# A minibinder on the strand edges of a CsgH-like protein

Our target is a CsgH-like domain-containing protein from an unclassified Methylobacterium: MPTIDLPAAGPATCIVVESRSLDGARIAVRITTSEALSGRYSLQVRKSDAAGSAVMEQAGGFATGAGETRGFGQVLVSVAPAGELVLDARIAFNGTTVRCGHQRTDSL

Our starting point is this 72-residue minibinder: GEKLITVTFENASPDEKDTEYTVYFKRAGSKKEYKVRVDTTDPNATAKIVQTEDGVEVEVSDSGAKIEIEEQ

Predicted starting complex, target first:
């Protein structure tokens, strides 16, 4: 019988990965699918620090093979170490929209 | 001040047919906002957008990209 604890994984999941350094941040979307799928991704990054604010939006297509994880879309933004970033990434396929999870790493 | 806001977009999708990049900027202490939009069909295109004290500088690797700059 199927799993007892069913996350909202479905046929596709994604995470937006935030990597901070002293001079800025790299933000990227990683998409994992159980079957070969294609669709669209979108990534919005909002930054605020002493230099000001910016809203960055990137969107495009994605395609993966079965069981594959691939990276799509990258944004590099100048931001102070204590600067605020708000991330919103999504994928859409076959009439379904999935909001990506968020993973932060520091590259020091 | 002298601080710059730098944004670089990279498309890490070799199968991507259409990619859109949009940035809205507001420098601290300024009433001016800028919107920059870049549309490209090159899956490896990069766009570097710098908001300076006096405006916006844009460099895009895809020479066929569509670039729109608008002061809000």
């Amino acid at each position: 019988m199927p799993t007892i604890d069913l996350p909202a994984a479905g046929p596709a999941t994604c995470i937006v990965v935030e990597s901070r350094s002293l001079d800025g941040a790299r933000i990227a979307v990683r998409i994992t699918t159980s079957e070969a799928l294609s669709g669209r991704y979108s990534l919005q990054v909002r930054k605020s620090d002493a230099a000001g604010s910016a809203v960055m939006e990137q969107a495009g297509g994605f395609a993966t093979g079965a069981g594959e994880t691939r990276g799509f879309g990258q944004v590099l933004v100048s931001v102070a170490p204590a600067g605020e970033l708000v991330l919103d990434a999504r994928i859409a396929f076959n009439g379904t929209t999935v909001r990506c999870g968020h993973q932060r790493t520091d590259s020091l | 001040g002298e601080k710059l806001i730098t944004v670089t977009f990279e498309n890490a999708s070799p199968d991507e047919k259409d990619t859109e990049y949009t940035v809205y900027f507001k420098r601290a202490g300024s009433k001016k906002e800028y919107k920059v939009r870049v549309d490209t069909t090159d899956p490896n295109a990069t766009a570097k957008i710098v908001q300076t004290e006096d405006g916006v500088e844009v460099e895009v690797s895809d020479s066929g990209a569509k670039i729109e700059i608008e002061e809000q």

The site consists mainly of two stretches of target strand. The binder's first strand pairs with the stretch from Q74 to S78, and its second with the stretch from S53 to A59. The binder loop between them lies near the target's R70 and F72.

We run no assays here, so every structure and every effect on binding is a model's prediction. At each step, a script edits the best design so far, which we call the parent. Edits always name binder residues.

## The two strands and their connecting loop

We begin with V7->L and A28->Q, which together score far below the parent. On the first strand, valine 7 rests against the target's M56, and leucine reaches V77 as well. Loop position 28 keeps its backbone hydrogen bond to the target's A51. The larger leucine may crowd its surroundings, although the contacts show no clear cause.

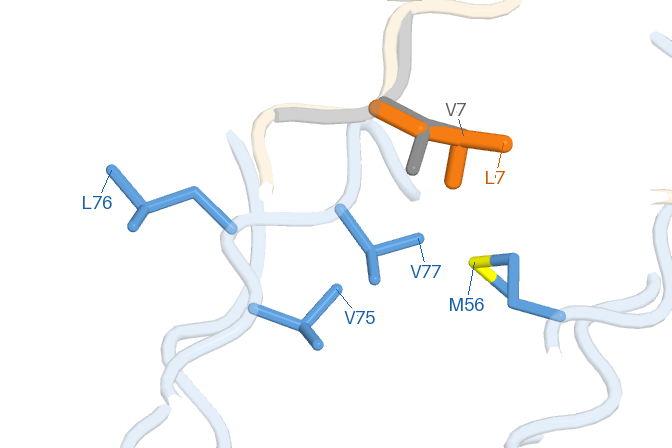
V7->L beside target M56 and V77, with the old side chain gray, the new one orange and target residues blue. Throughout, dashed lines are the polar contacts of just the one model drawn; the text counts only contacts that most of the models share.

Next come F9->N and T22->Y, predicted to impair binding severely. The binder's F9 lies against the target's M56, Q58 and V75, whereas asparagine only grazes Q58 and Q74. Position 22, on the second strand, keeps its backbone pairing. Removing a greasy ring from a largely nonpolar patch is a likely cost, but the tyrosine may contribute too.

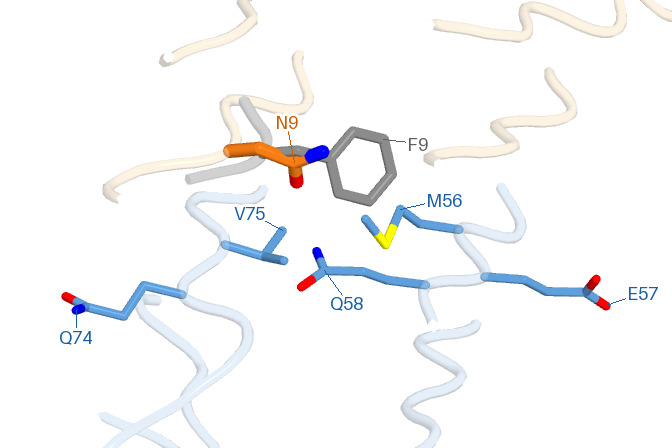
F9->N with target M56, Q58, Q74 and V75.

E16->L with T19->L is predicted to be tolerated. In the loop, leucine 16 keeps contact with the target's G61 and adds Y41, F62 and F72, while position 19 gives up its packing against Q58. Gain and loss may cancel, and we keep the starting design.

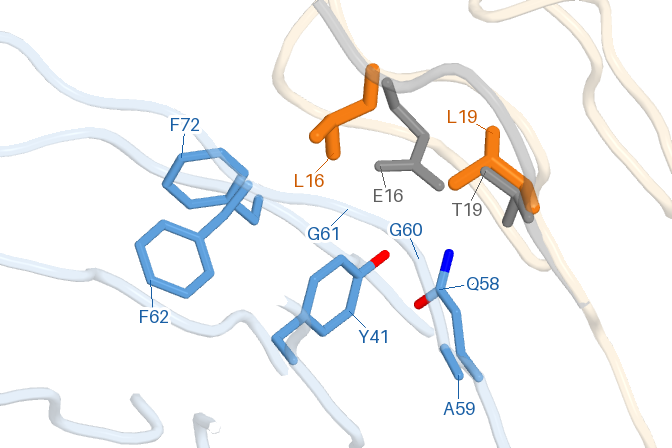
E16->L and T19->L with target Y41, Q58, F62 and F72.

Now take T6->I and T22->I, a pair that scores above the parent. The contacts stay the same: position 6 hydrogen-bonds through its backbone to the target's S78, and position 22 to E57. Isoleucine is branched like threonine and well suited to strands, so it may support these paired segments while adding nonpolar surface. We carry both edits forward.

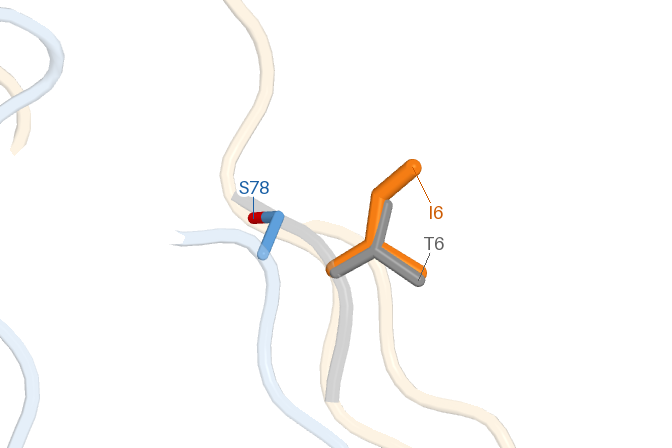
T6->I beside target S78.

The combination of V7->F, E10->H, E20->H and K26->N is predicted to be very damaging. Look at the first strand. Position 7 leaves the target's M56, and position 10 loses its hydrogen bonds to Q58 and Q74. The backbone partner of the target's S78 switches from binder residue 6 to 5, and that of Q74 from 10 to 9. The strand appears to slip by a residue, perhaps to accommodate the phenylalanine, while positions 20 and 26 stay paired.

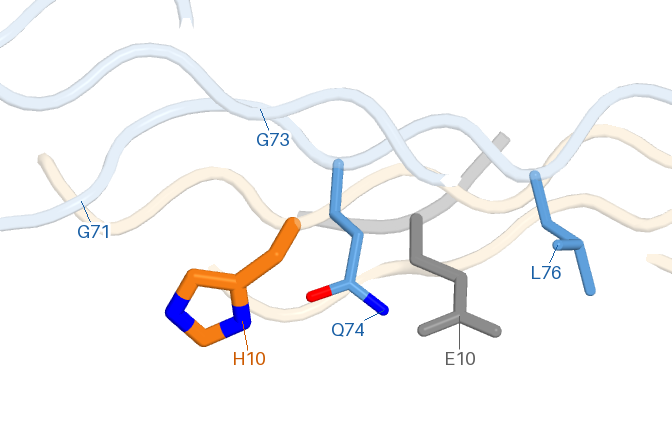
E10->H with target G73, Q74 and L76.

With I6->D, A12->P, Y21->W and K26->R, the design scores below the parent. Positions 6 and 26 keep their backbone bonds, tryptophan 21 still rests on the target's Q58, and proline 12 extends the loop's contact from F72 to G73 and Q74. No lost contact explains this result. Aspartate is a poor strand former and proline restricts a loop, so the cost may lie in backbone preferences.

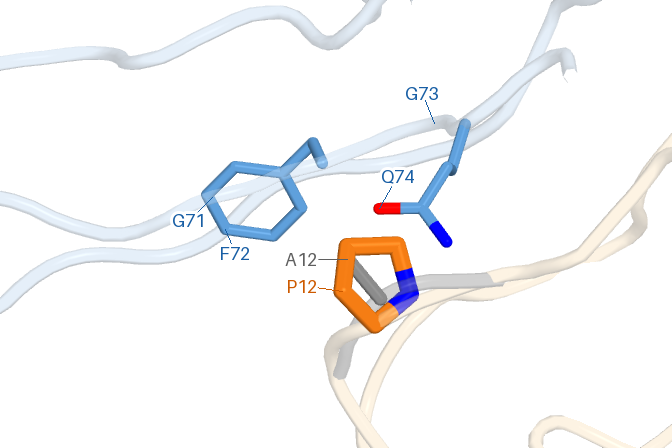
A12->P with target F72, G73 and Q74.

K17->Y and I22->Y are predicted to impair binding. Both positions keep their backbone bonds, and the rings add packing, 17 against the target's G61 and 22 against E57. Tyrosine 22 has now appeared in two losing designs, which hints that a branched side chain suits this strand position better.

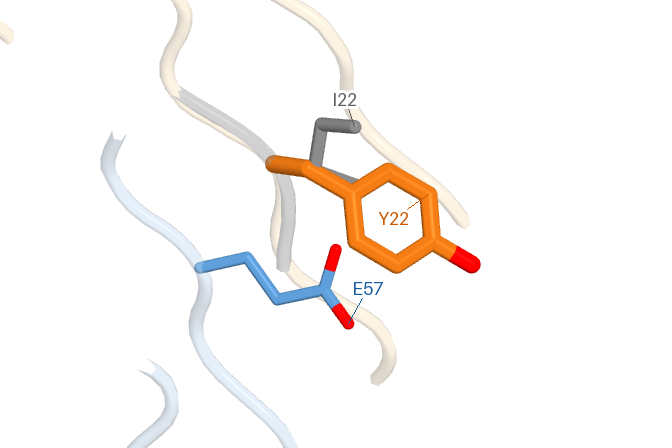
I22->Y beside target E57.

## The contacts around target F72, Q74 and V75

Our next step combines E2->S, E10->K, A12->N and F25->M, and is predicted to improve binding. Position 12 already touches the target's F72, and as asparagine it also forms a backbone hydrogen bond there. Asparagine adopts turn conformations readily, which may help seat the loop. Lysine 10 keeps the backbone bonds to the target's Q58 and Q74 but drops the glutamate's extra bond to Q74. Methionine 25 touches the target's A54 more lightly than phenylalanine, and position 2 stays off the interface. We cannot divide the credit, and all four edits enter the parent.

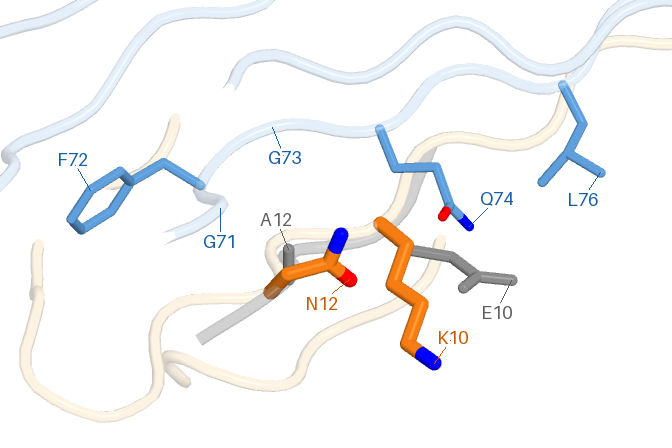
E10->K and A12->N with target F72, Q74 and L76.

For D15->V and Y24->N, the score hardly moves. Loop position 15 trades a salt bridge with the target's R70 for packing against G61 and F62. On the second strand, position 24 stops packing against the target's V55 but remains paired with its backbone. Neither the salt bridge nor the ring seems essential, and the parent stands.

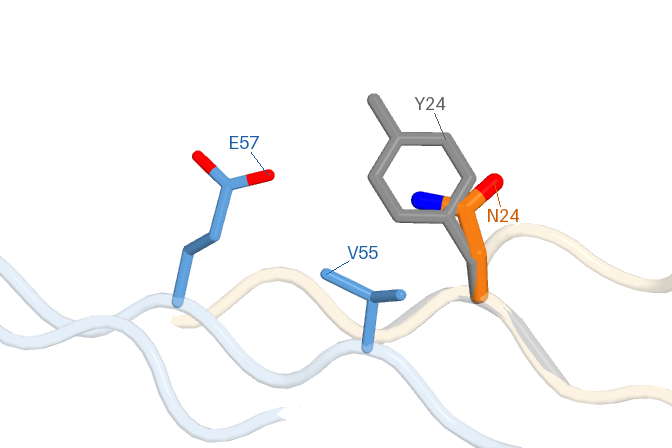
Y24->N with target V55 and E57.

K3->H, I5->T, F9->L and R27->K are also predicted to be tolerated, so again we keep the parent. Leucine 9 holds on to the target's V75, though it loses M56 and Q58. Compare that with the earlier asparagine: nonpolar character may matter more here than the ring itself. Threonine 5 replaces packing against the target's K47 and G52 with a hydrogen bond to K47. Histidine 3 loosens its contact with the target's A51, and position 27 stays marginal.

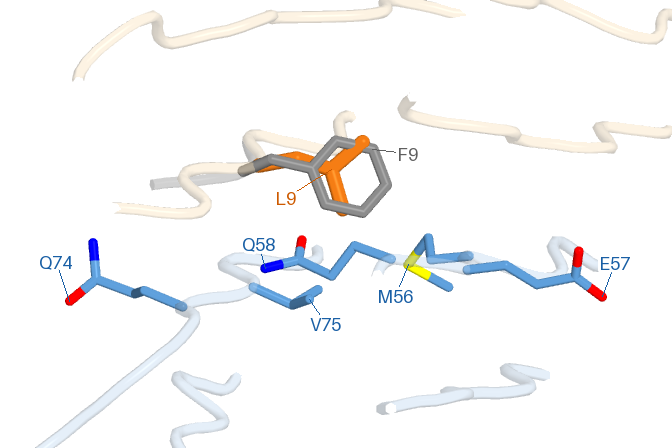
F9->L with target M56, Q58 and V75.

I5->R with S13->T scores far below the parent. The binder shifts on the target: arginine 5 takes over the backbone bonds to S78 from residue 6, and the binder's V7 leaves M56. Loop position 13 moves from the target's R70 and F72 to G61 and F62. A long, positive side chain may be unwelcome beside the target's K47, and once more a slipped strand accompanies a large predicted loss.

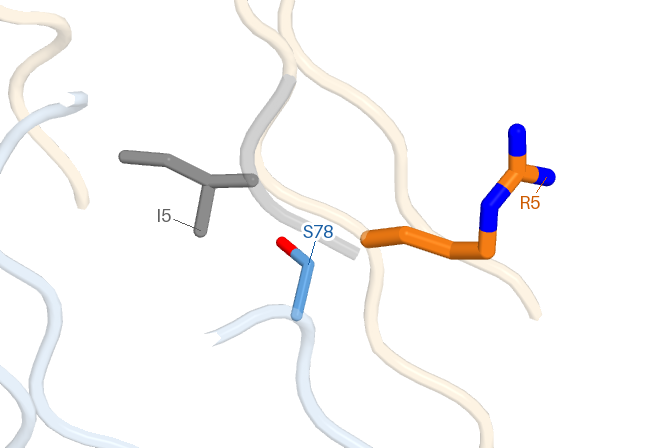
I5->R near target S78, with the old binder laid onto the new pose.

## The contacts from target K47 to Q58

P14->N and Y21->R leave predicted binding about level. Loop position 14 goes from brushing the target's R70 to having no steady contact. Arginine 21 lies against the target's Q58 as tyrosine does, presumably using its long hydrocarbon stem. An aromatic ring seems unnecessary there, and the parent stays.

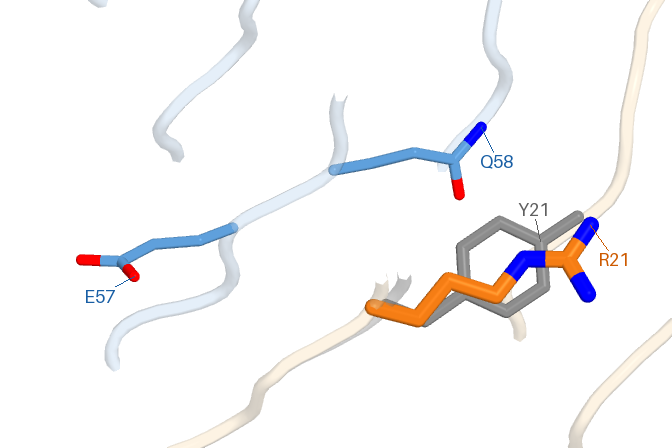
Y21->R with target E57 and Q58.

Together, I6->V, E20->D, V23->F and K26->N are predicted to be highly damaging. Positions 6, 20 and 26 keep their backbone bonds, and phenylalanine 23 sits on the target's M56 as valine does. However, the binder's F9 and K10 both lose their contacts with the target's Q58. The bulky ring may push the neighboring strand away, and aspartate and asparagine may weaken the second strand.

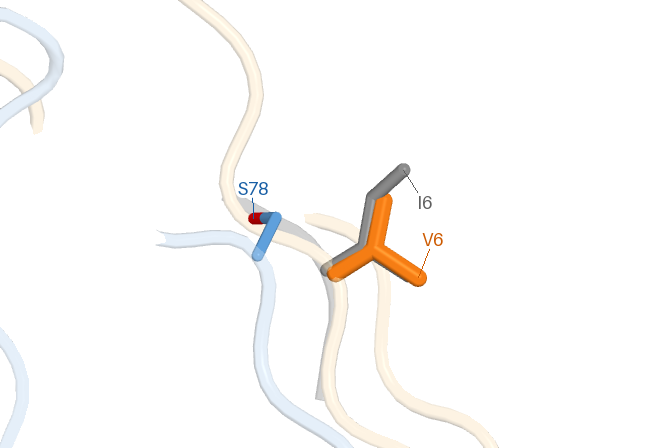
I6->V beside target S78.

I5->Y, E16->L, D18->A and M25->S score far below the parent. Tyrosine 5 adds hydrogen bonds to the target backbone at A51 and G52, but leucine 16 loses the glutamate's contact with F72, and the binder's K10 loses its bond to Q58. Positions 18 and 25 remain light contacts. Since leucine 16 is tolerated in an earlier parent, we might suspect the bulk at 5 or the lost nonpolar side chain at 25.

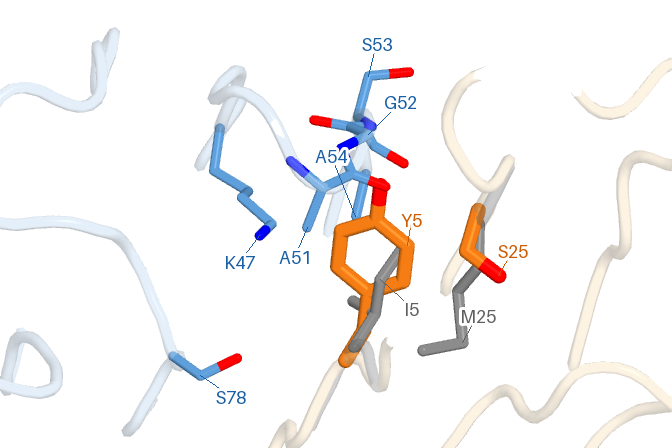
I5->Y and M25->S with target K47, A51, G52 and A54.

Now consider Y21->N, Y24->T and Q51->L, predicted to be advantageous. Asparagine 21 replaces packing against the target's Q58 with a hydrogen bond, a natural match between two amides. Threonine 24 gives up packing on the target's V55 but keeps the backbone pairing, and its branched shape suits a strand. The binder's position 51 has no steady target contact before or after. Elsewhere, binder residues 10 and 11 gain contacts with the target's Q74, so the fit may tighten beyond the edited sites. We carry all three forward.

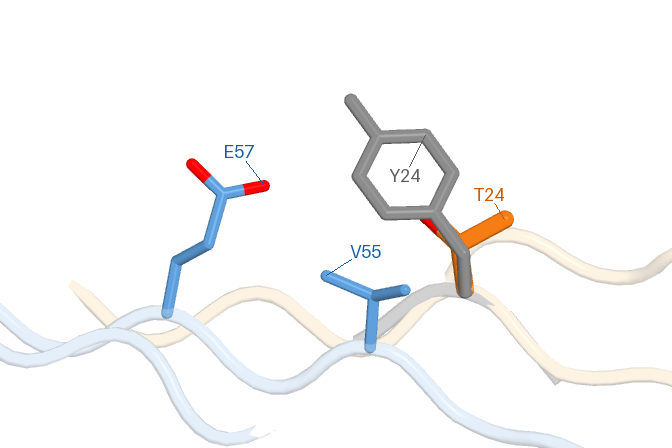
Y24->T with target V55 and E57.

I5->D, K26->S and R27->Q score below this parent. Aspartate 5 forms a salt bridge with the target's K47, at the price of isoleucine's packing against K47, A51 and G52. Serine 26 adds a hydrogen bond to the target's S53, position 27 stays marginal, and the binder's N11 loses its bond to Q74. Polar bonds compete with water, and these may not repay the lost packing.

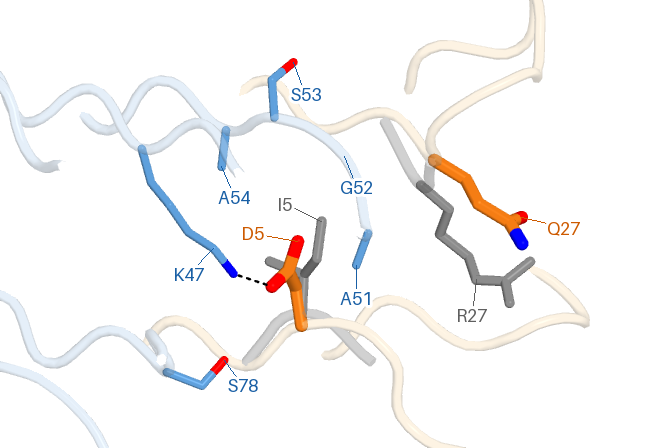
I5->D and R27->Q with target K47, A51 and G52.

V7->F, T8->L and N12->Y are predicted to impair binding sharply. Phenylalanine 7 reaches beyond the target's M56 to A54 and V77, while leucine 8 keeps threonine's contacts with L76. Tyrosine 12 only skims the target's G71 to G73, losing asparagine's packing and its hydrogen bond to G73. The binder's F9 and K10 also lose the target's Q58. Both crowding at 7 and a loosened loop could explain the result.

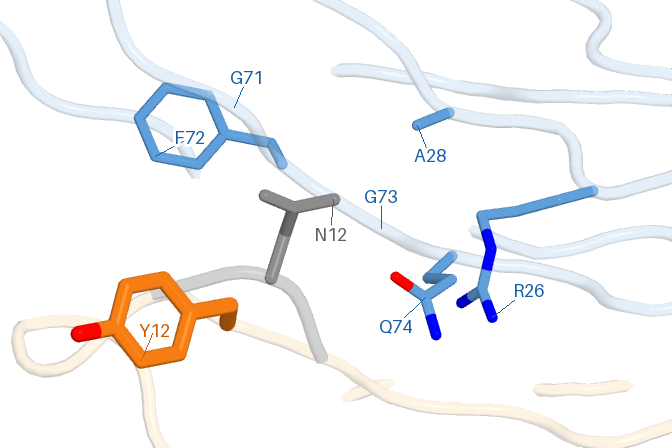
N12->Y with target G71, F72 and G73.

## The interface as a whole

The best design carries E2->S, T6->I, E10->K, A12->N, Y21->N, T22->I, Y24->T, F25->M and Q51->L. It scores far above the start, and its interface is predicted with confidence.

Here is its sequence: GSKLIIVTFKNNSPDEKDTENIVTMKRAGSKKEYKVRVDTTDPNATAKIVLTEDGVEVEVSDSGAKIEIEEQ

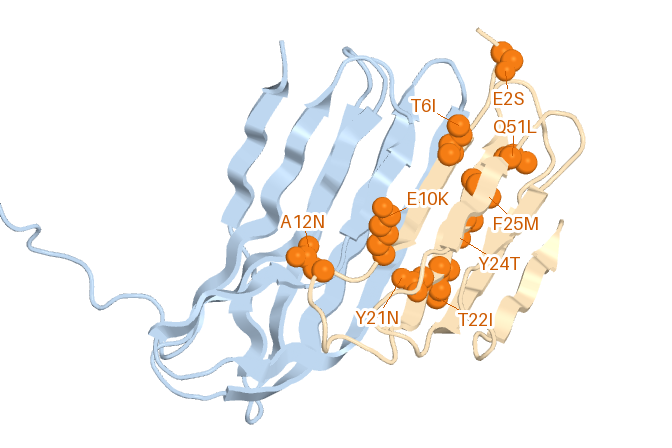
The final complex, with the target pale blue, the binder pale orange and side chains that differ from the start as orange spheres.

So what does this target want? The predictions favor two strands held in register, with binder positions 6, 8 and 10 paired to the target's S78, L76 and Q74, and positions 20, 22, 24 and 26 paired to A59, E57, V55 and S53. Branched residues appear to suit 6, 22 and 24.

Around the target's M56, they favor compact valines at binder positions 7 and 23, with phenylalanine or leucine at 9 against V75. Isoleucine at 5 fits beside the target's K47, and threonine is tolerated. Asparagine appears to suit both 21, facing the target's Q58, and 12, beside F72 and G73.

The predictions disfavor larger side chains at 7 and 23, a small polar residue at 9, tyrosine at 22, and charge or bulk at 5. Every step combines edits, so these preferences remain inferences. Across the steps, added contacts are an unreliable guide, and the favored designs preserve both the strand pairing and the nonpolar packing around the target's M56.